# A helical minibinder against orotate phosphoribosyltransferase

The starting design was a 64-residue minibinder whose two helices, joined by a short loop, lay against orotate phosphoribosyltransferase from a Marinimicrobia bacterium.

Target sequence: MELRSIMEEYGAILKGHFILTSGRHSNIYLEKFRLLENPEMVDKIGEEIAKLIKRIEIDVVFGAAIGGILISYGAAKALKTRNVFAERVDGELKLRRGFKLNQGEKVLIVEDIITTGGSVEELLEIVKYYHAEVASVVCIADRTENGIDFGPNTKSLMRFPAITWKPENCPLCKKNEPLTSRGRTGK

Starting binder sequence: MSLQERLEELEAEGMQVWEQFYYVAARLFRNPDDEEAKREFNRLMKRIDEVDDMIEEVKEKMAQ

Predicted starting complex, target first:
Amino acid sequence: MELRSIMEEYGAILKGHFILTSGRHSNIYLEKFRLLENPEMVDKIGEEIAKLIKRIEIDVVFGAAIGGILISYGAAKALKTRNVFAERVDGELKLRRGFKLNQGEKVLIVEDIITTGGSVEELLEIVKYYHAEVASVVCIADRTENGIDFGPNTKSLMRFPAITWKPENCPLCKKNEPLTSRGRTGK
Amino acid sequence: MSLQERLEELEAEGMQVWEQFYYVAARLFRNPDDEEAKREFNRLMKRIDEVDDMIEEVKEKMAQ
Repeated sequence: MELRSIMEEYGAILKGHFILTSGRHSNIYLEKFRLLENPEMVDKIGEEIAKLIKRIEIDVVFGAAIGGILISYGAAKALKTRNVFAERVDGELKLRRGFKLNQGEKVLIVEDIITTGGSVEELLEIVKYYHAEVASVVCIADRTENGIDFGPNTKSLMRFPAITWKPENCPLCKKNEPLTSRGRTGK
Repeated sequence: MSLQERLEELEAEGMQVWEQFYYVAARLFRNPDDEEAKREFNRLMKRIDEVDDMIEEVKEKMAQ
């Protein structure tokens, strides 16, 4: 069964009229909780990630808490590597005490949904700080208009380019389609 | 027990600890204010670090 079909069956891909946290409107919303709450789905996502990068040597999987913990678990299990994660402390992503990246380690960075790539950029800086090597960056869903590029081995399991509008230009508002807010405020 | 057998035993424990940690992380993802889940999150983090250290110790001995 294709991953997209499974995501639709689990309600992770929602079509409608949504307000995003940016204030812009969209016709697609990705409900990542529906994917990550199910251990079997996390295992399957991890296996799909491992297939996608099977020719790339990985020593450690690295993600950002909390969603990235769930994804990195699945990927590291499939790749049979260790995994680590960063937590946001006073606005800054940091490795917890006891976690480290070793010089020269080949790092797989994982993310759930990339819209701007800001969190990935922060993780890249941590890898650089520890003198490890970014071997690959993989996200479940790439929402960027033109694709993601964090190096030669940047990949996504799926692409859902964001088609967004300002409220005054939203065609769904013009059609009077009911508006739904699903974003969380204050991360 | 051989060093290889000890390593396999530790790796199996690590997988079990990470599985427990997954469920706790999922609880916090659902409800960040779950105080019991926060305590378990921190306990399991410490255990993950301890198991990782033990694995590295065994690997160092195997390389000697």

The binder's first helix presented Trp18, Phe21, Tyr22 and Phe29 to a largely hydrophobic patch that included the target's Leu36, Ile66, Ile69, Leu70, Tyr73 and Phe85. On the second helix, Phe41 joined this cluster, while Met45 and Asp49 reached the target segment from Arg96 to Phe99.

All structures and binding outcomes here were predictions from a modelled interface, not measurements. Each variant was built on the best design so far, called the template, and compared with it.

## The first helix and the hydrophobic patch

When E19F and P32T were introduced, the predicted verdict for binding was impairment. The binder's Glu19 had only grazed the target's Tyr73, and Pro32, in the binder's loop, had made no lasting contact. The variant could not be placed reliably on the target, and these sparse contacts did not explain why.

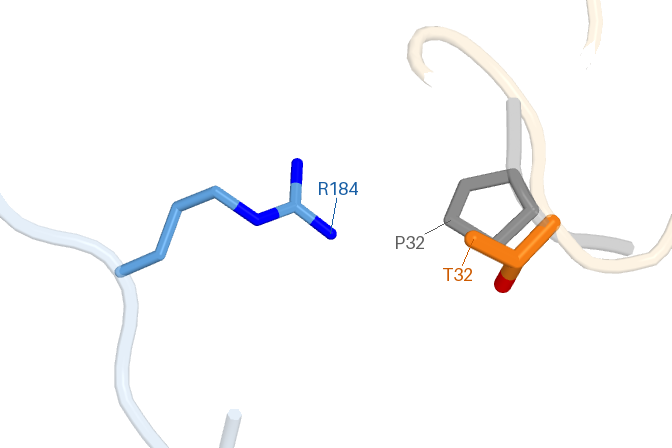
P32T near the target's Arg184, with the variant laid onto the template's pose and the old side chain in gray, the new in orange and target residues in blue. Only one of the repeated predictions is pictured each time, with dashes for its possible hydrogen bonds; the text follows the consensus of the predictions, so the two can differ.

With W18Y and F29M included, the binder was expected to underperform the template. Trp18 had rested on the target's Tyr73, Asn83 and Phe85, and Phe29 on its Lys32, Phe33, Leu36, Ile66 and Leu70. No dependable pose emerged. Shrinking one ring system and swapping the other for a flexible chain may have loosened both ends of the patch.

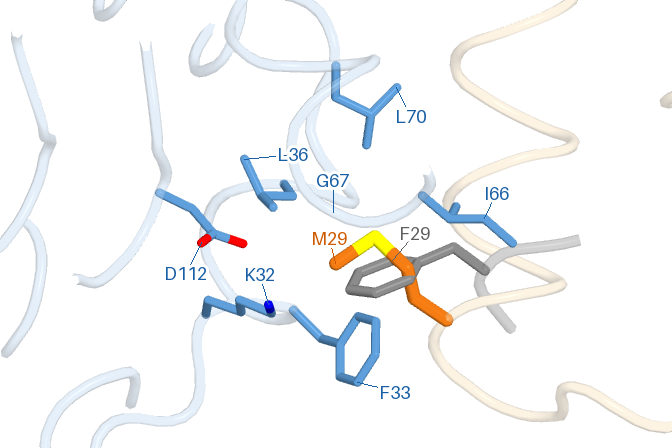
F29M among the target's Lys32, Phe33, Leu36, Ile66 and Leu70.

I'd call the next variant, W18Q, a predicted loser for binding. Its position on the target was uncertain, but the substitution stood alone, so the loss traced to position 18. Glutamine probably could not replace the broad indole face that had covered the target's Tyr73 and Phe85.

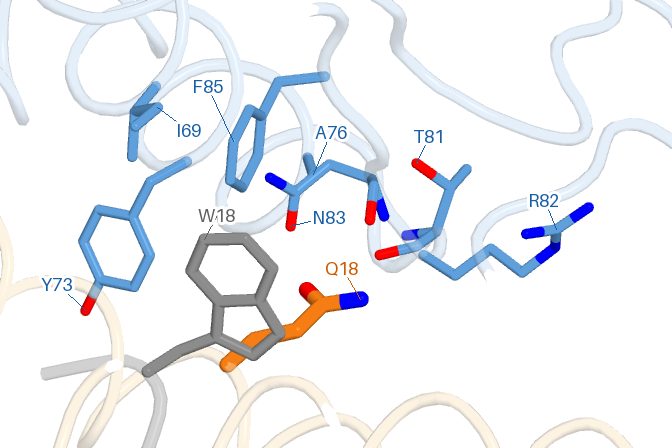
W18Q beside the target's Tyr73, Asn83 and Phe85.

The pair F21N and F41H weakened predicted affinity. The two binder phenylalanines, one on each helix, had both leaned on the target's Ile69 and Phe85. No convincing complex was found, plausibly because polar groups are costly to bury against side chains that offer no hydrogen bonds.

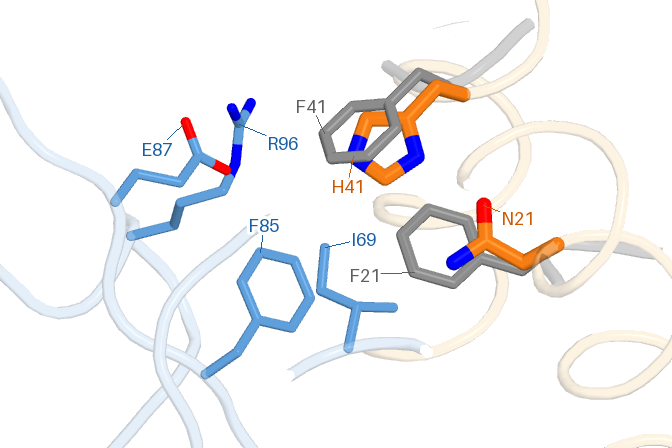
F21N and F41H, laid onto the template's pose, near the target's Ile69, Phe85, Glu87 and Arg96.

When W18H was introduced, the computed verdict was weaker binding, with no settled pose. Histidine kept an aromatic ring for the target's Tyr73 and Phe85, but a smaller, more polar one. Together with the tyrosine and glutamine variants, this suggested that the site needed tryptophan's large hydrophobic surface.

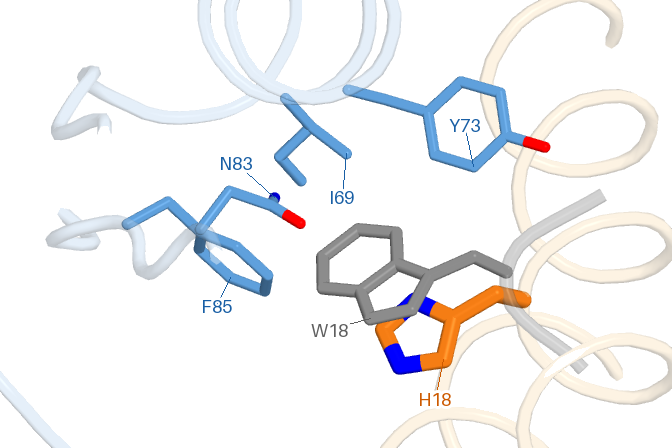
W18H with the target's Ile69, Tyr73, Asn83 and Phe85.

As long as it carried F21Q, the binder was predicted to trail the template. Its placement was unreliable, but this time Phe41 was intact. Replacing Phe21 with an amide was therefore harmful by itself, probably through lost nonpolar contact with the target's Ile69 and Phe85.

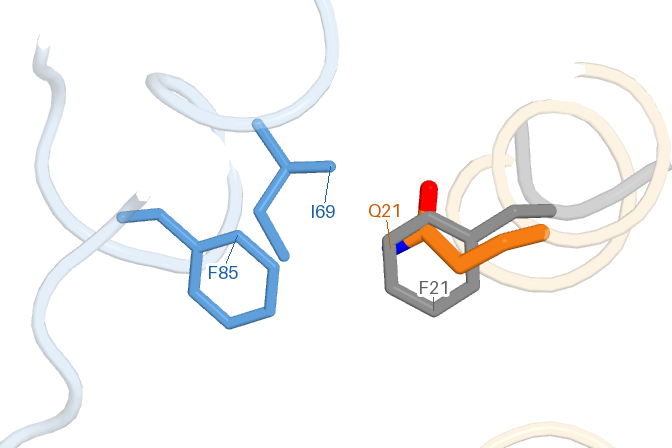
F21Q facing the target's Ile69 and Phe85.

I'd rate E19S with P32A a loss for predicted binding. Neither original residue had done much at the interface, yet the model found no firm pose. Glutamate favors helices more than serine does, and proline restricts a loop, so an effect on the binder's own shape was possible, though unproven.

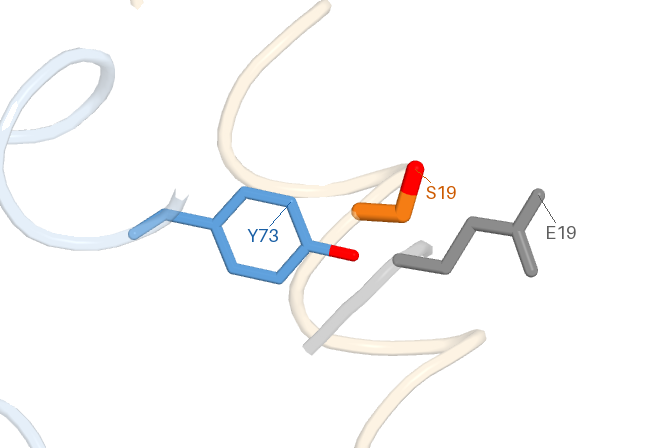
E19S near the target's Tyr73.

Combining E19Q and A25S lowered predicted affinity and left the pose unresolved. The binder's Ala25 had lightly touched the target's Ile66, Ile69 and Leu70, an unpromising setting for a hydroxyl. However, every variant that replaced Glu19 had lost ground and each carried a second substitution, so the blame could not be assigned.

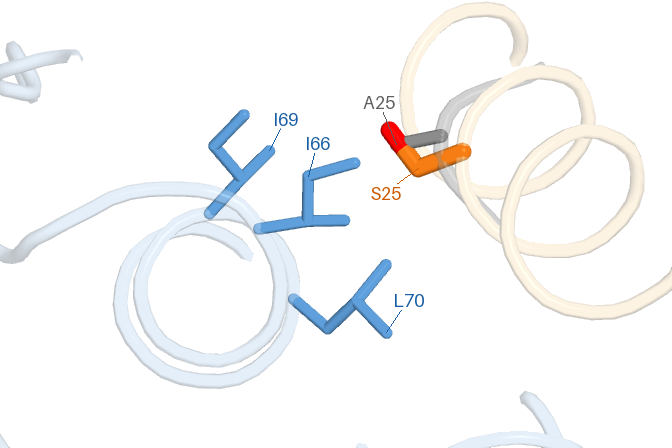
A25S, laid onto the template's pose, over the target's Ile66, Ile69 and Leu70.

When A26S was introduced, the forecast for binding was impairment. The binder's Ala26 had just reached the target's Leu70, and the serine variant had no trustworthy pose. Added polarity beside a leucine was a plausible cause. The starting design remained the template.

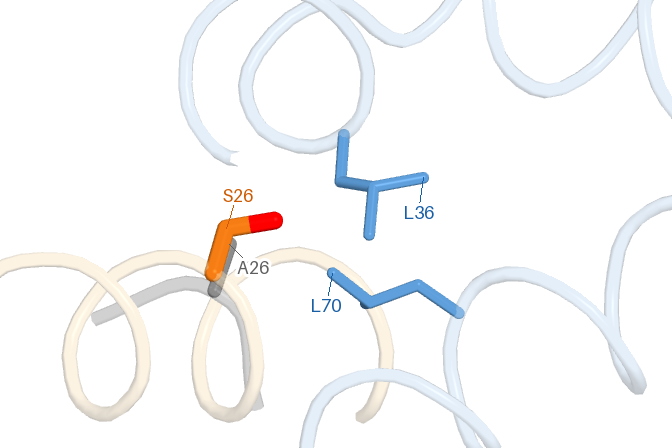
A26S near the target's Leu36 and Leu70.

## Both helices and the target loop around Arg97

With A26L and M45A included, the binder was predicted to outbind the template by a wide margin. Leu26 extended to the target's Glu37, Pro39 and Leu70, apparently filling space that alanine had left open. On the second helix, Met45 had lain against the target's Phe85, Arg96 and Phe99, whereas Ala45 met Arg97 and Phe99.

Elsewhere, the binder's Arg30 gained a hydrogen bond to the backbone of the target's Glu37, Asp49 picked up its Phe99, and Phe29 lost touch with its Lys32. This variant alone could not divide the credit between the substitutions. Both were carried forward in the new template.

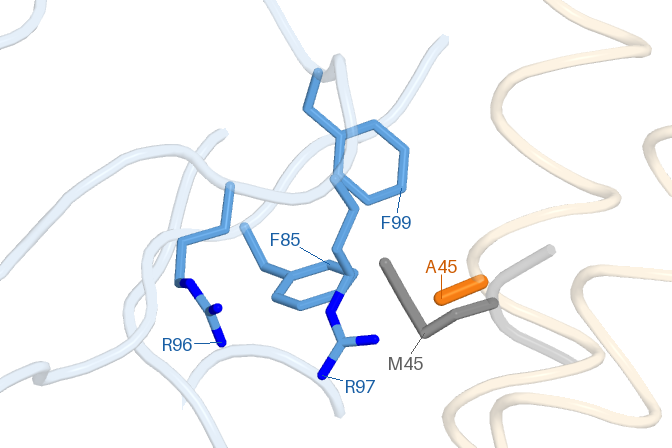
M45A beside the target's Phe85, Arg96, Arg97 and Phe99.

I'd call A45L a heavy loser for predicted binding. Leucine touched the target's Phe85 and Arg96 in place of Arg97 and Phe99. The binder's Trp18 gained contact with Phe99, but Phe41 and Asn42 both lost the target's Arg97, and Asp49 lost its Gly98. The extra bulk seemed to keep the target loop from settling against the second helix.

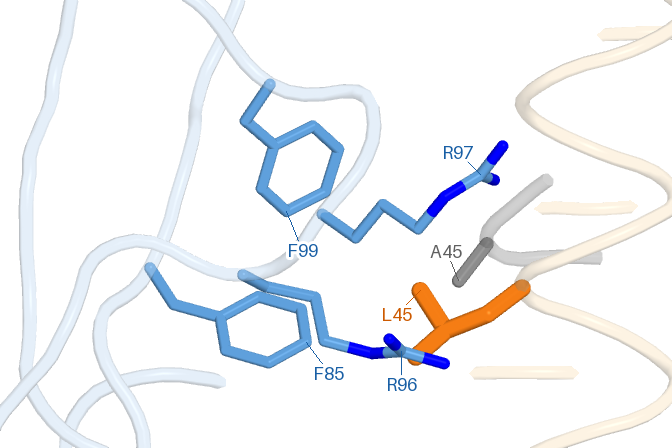
A45L among the target's Phe85, Arg96, Arg97 and Phe99.

The substitution D49A improved predicted affinity. Alanine touched the same target residues as aspartate, Gly98 and Phe99, so new contacts did not account for the gain. It may have helped by removing a partly buried charge with no salt-bridge partner, or by stabilizing the helix. Ala49 joined the template.

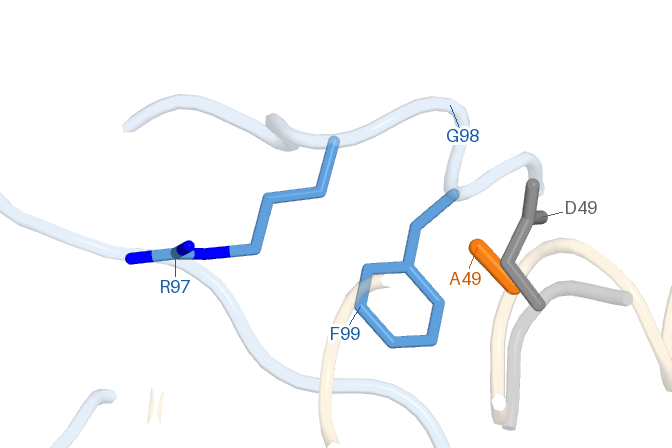
D49A against the target's Arg97, Gly98 and Phe99.

When N42D was introduced, the predicted verdict was essentially no change. The binder's hydrogen bond to the target's Arg97 became a salt bridge. The stronger attraction may have been offset by the cost of stripping water from a carboxylate, and the template kept Asn42.

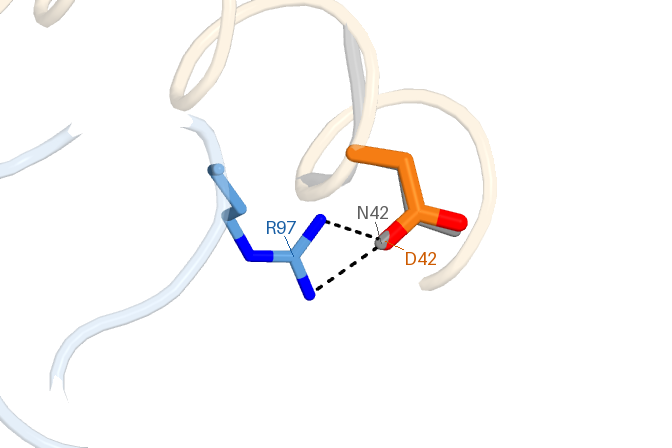
N42D facing the target's Arg97.

With D52W included, the binder was expected to bind less well than the template. Asp52 had formed a salt bridge with the target's Arg82, against which tryptophan merely packed. The binder's Trp18 gained a hydrogen bond to the target's Asn83, while Ala49 lost contact with its Gly98. Charge pairing appeared more useful here than bulk.

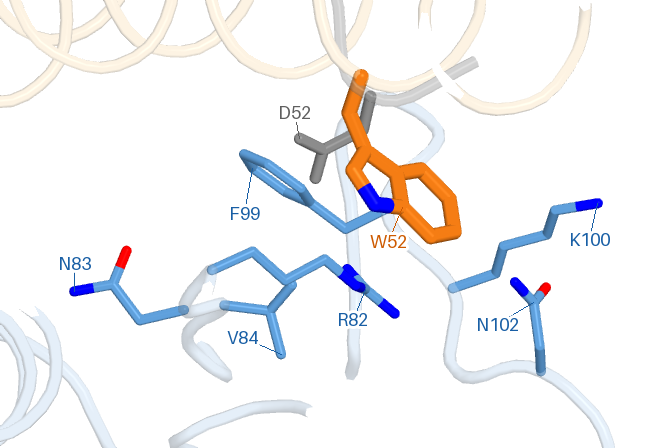
D52W near the target's Arg82, Phe99, Lys100 and Asn102.

I'd judge A45M a large setback for predicted binding. Methionine returned to the target's Phe85, Arg96 and Phe99 and gave up Arg97. As with leucine, the binder's Phe41 and Asn42 also lost Arg97, and Trp18 now left the target's Ile69. New contacts from the binder's Phe41, Asn42 and Glu56 to the target's Glu87, Arg96 and Lys100, respectively, did not compensate.

Because Leu26 was still present, this reversal isolated the value of alanine at position 45. The smaller side chain touched fewer residues itself but apparently let its neighbors engage Arg97.

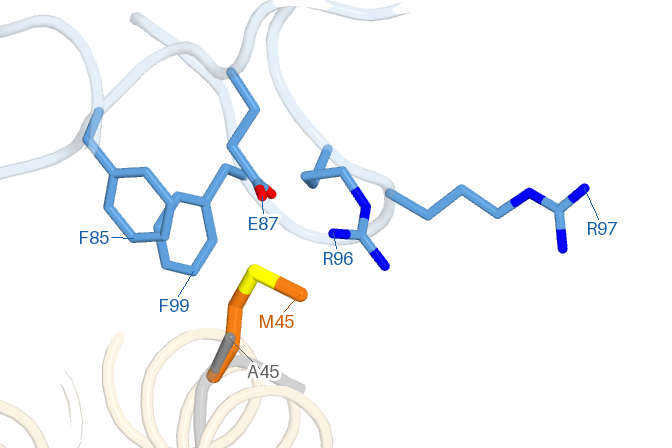
A45M with the target's Phe85, Glu87, Arg96, Arg97 and Phe99.

## The edges of the interface

Pairing R6Q with E56D left predicted affinity about where it was. Binder position 6 had no steady target contact before or after. Glu56 had only brushed the target's Asn102, whereas Asp56 hydrogen-bonded to it and formed a salt bridge with Lys100. Meanwhile, the binder's Leu28 lost the target's Ile66. Polar contacts at the rim compete with water, which may explain the lack of benefit, and neither substitution was kept.

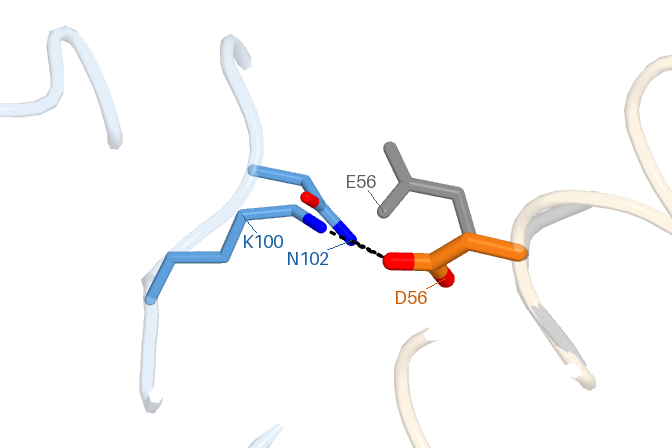
E56D beside the target's Lys100 and Asn102.

When F29Y and R30K were introduced, the computed verdict was little or no change. Tyr29 preserved the ring's contacts with the target's Phe33, Leu36, Ile66 and Leu70, and added hydrogen bonds to the backbone of Lys32 and Phe33. Lys30 still lay on Phe33 but lacked arginine's hydrogen bond to the target's Glu37 backbone. The effects may have cancelled, or both may have been small, and the template stayed as it was.

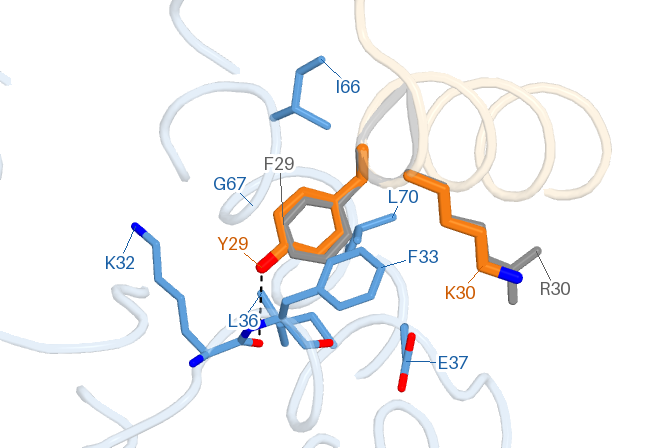
F29Y and R30K near the target's Lys32, Phe33, Leu36, Glu37, Ile66 and Leu70.

## What the target asked of a binder

The best design carried A26L, M45A and D49A. It had a confidently modelled interface and was predicted to bind far better than the starting design.

Final binder sequence: MSLQERLEELEAEGMQVWEQFYYVALRLFRNPDDEEAKREFNRLAKRIAEVDDMIEEVKEKMAQ

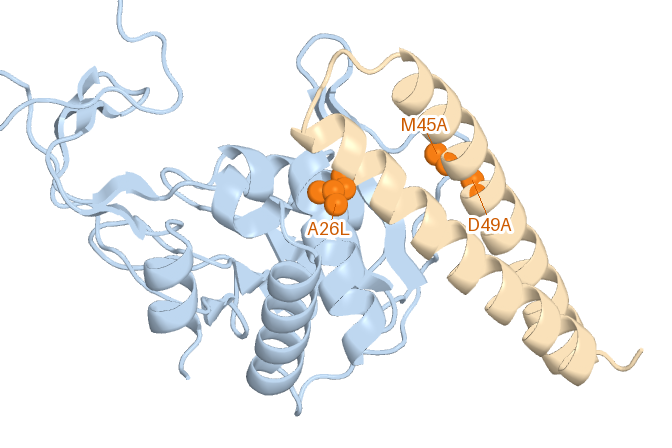
The final complex, with the target in pale blue, the binder in pale orange and the side chains that differ from the start as orange spheres.

Over the target's hydrophobic patch, the predictions favored large aromatic side chains, most clearly the binder's Trp18 and Phe21. Tyr22, Phe29 and Phe41 completed that surface, although Tyr22 was never varied and the other two changed only in pairs. Leucine at position 26 fitted against the target's Pro39 and Leu70, though its separate contribution was untested.

Against the target loop from Arg97 to Phe99, the predictions favored small nonpolar residues, with alanine at binder positions 45 and 49. They accepted asparagine or aspartate at 42 to meet the target's Arg97, and preferred aspartate to tryptophan at 52, opposite its Arg82. Extra polar contacts at the edges brought no net predicted gain. The changes to avoid, by these predictions, were smaller polar residues at 18 and 21, serine at 26 and, above all, bulk at 45.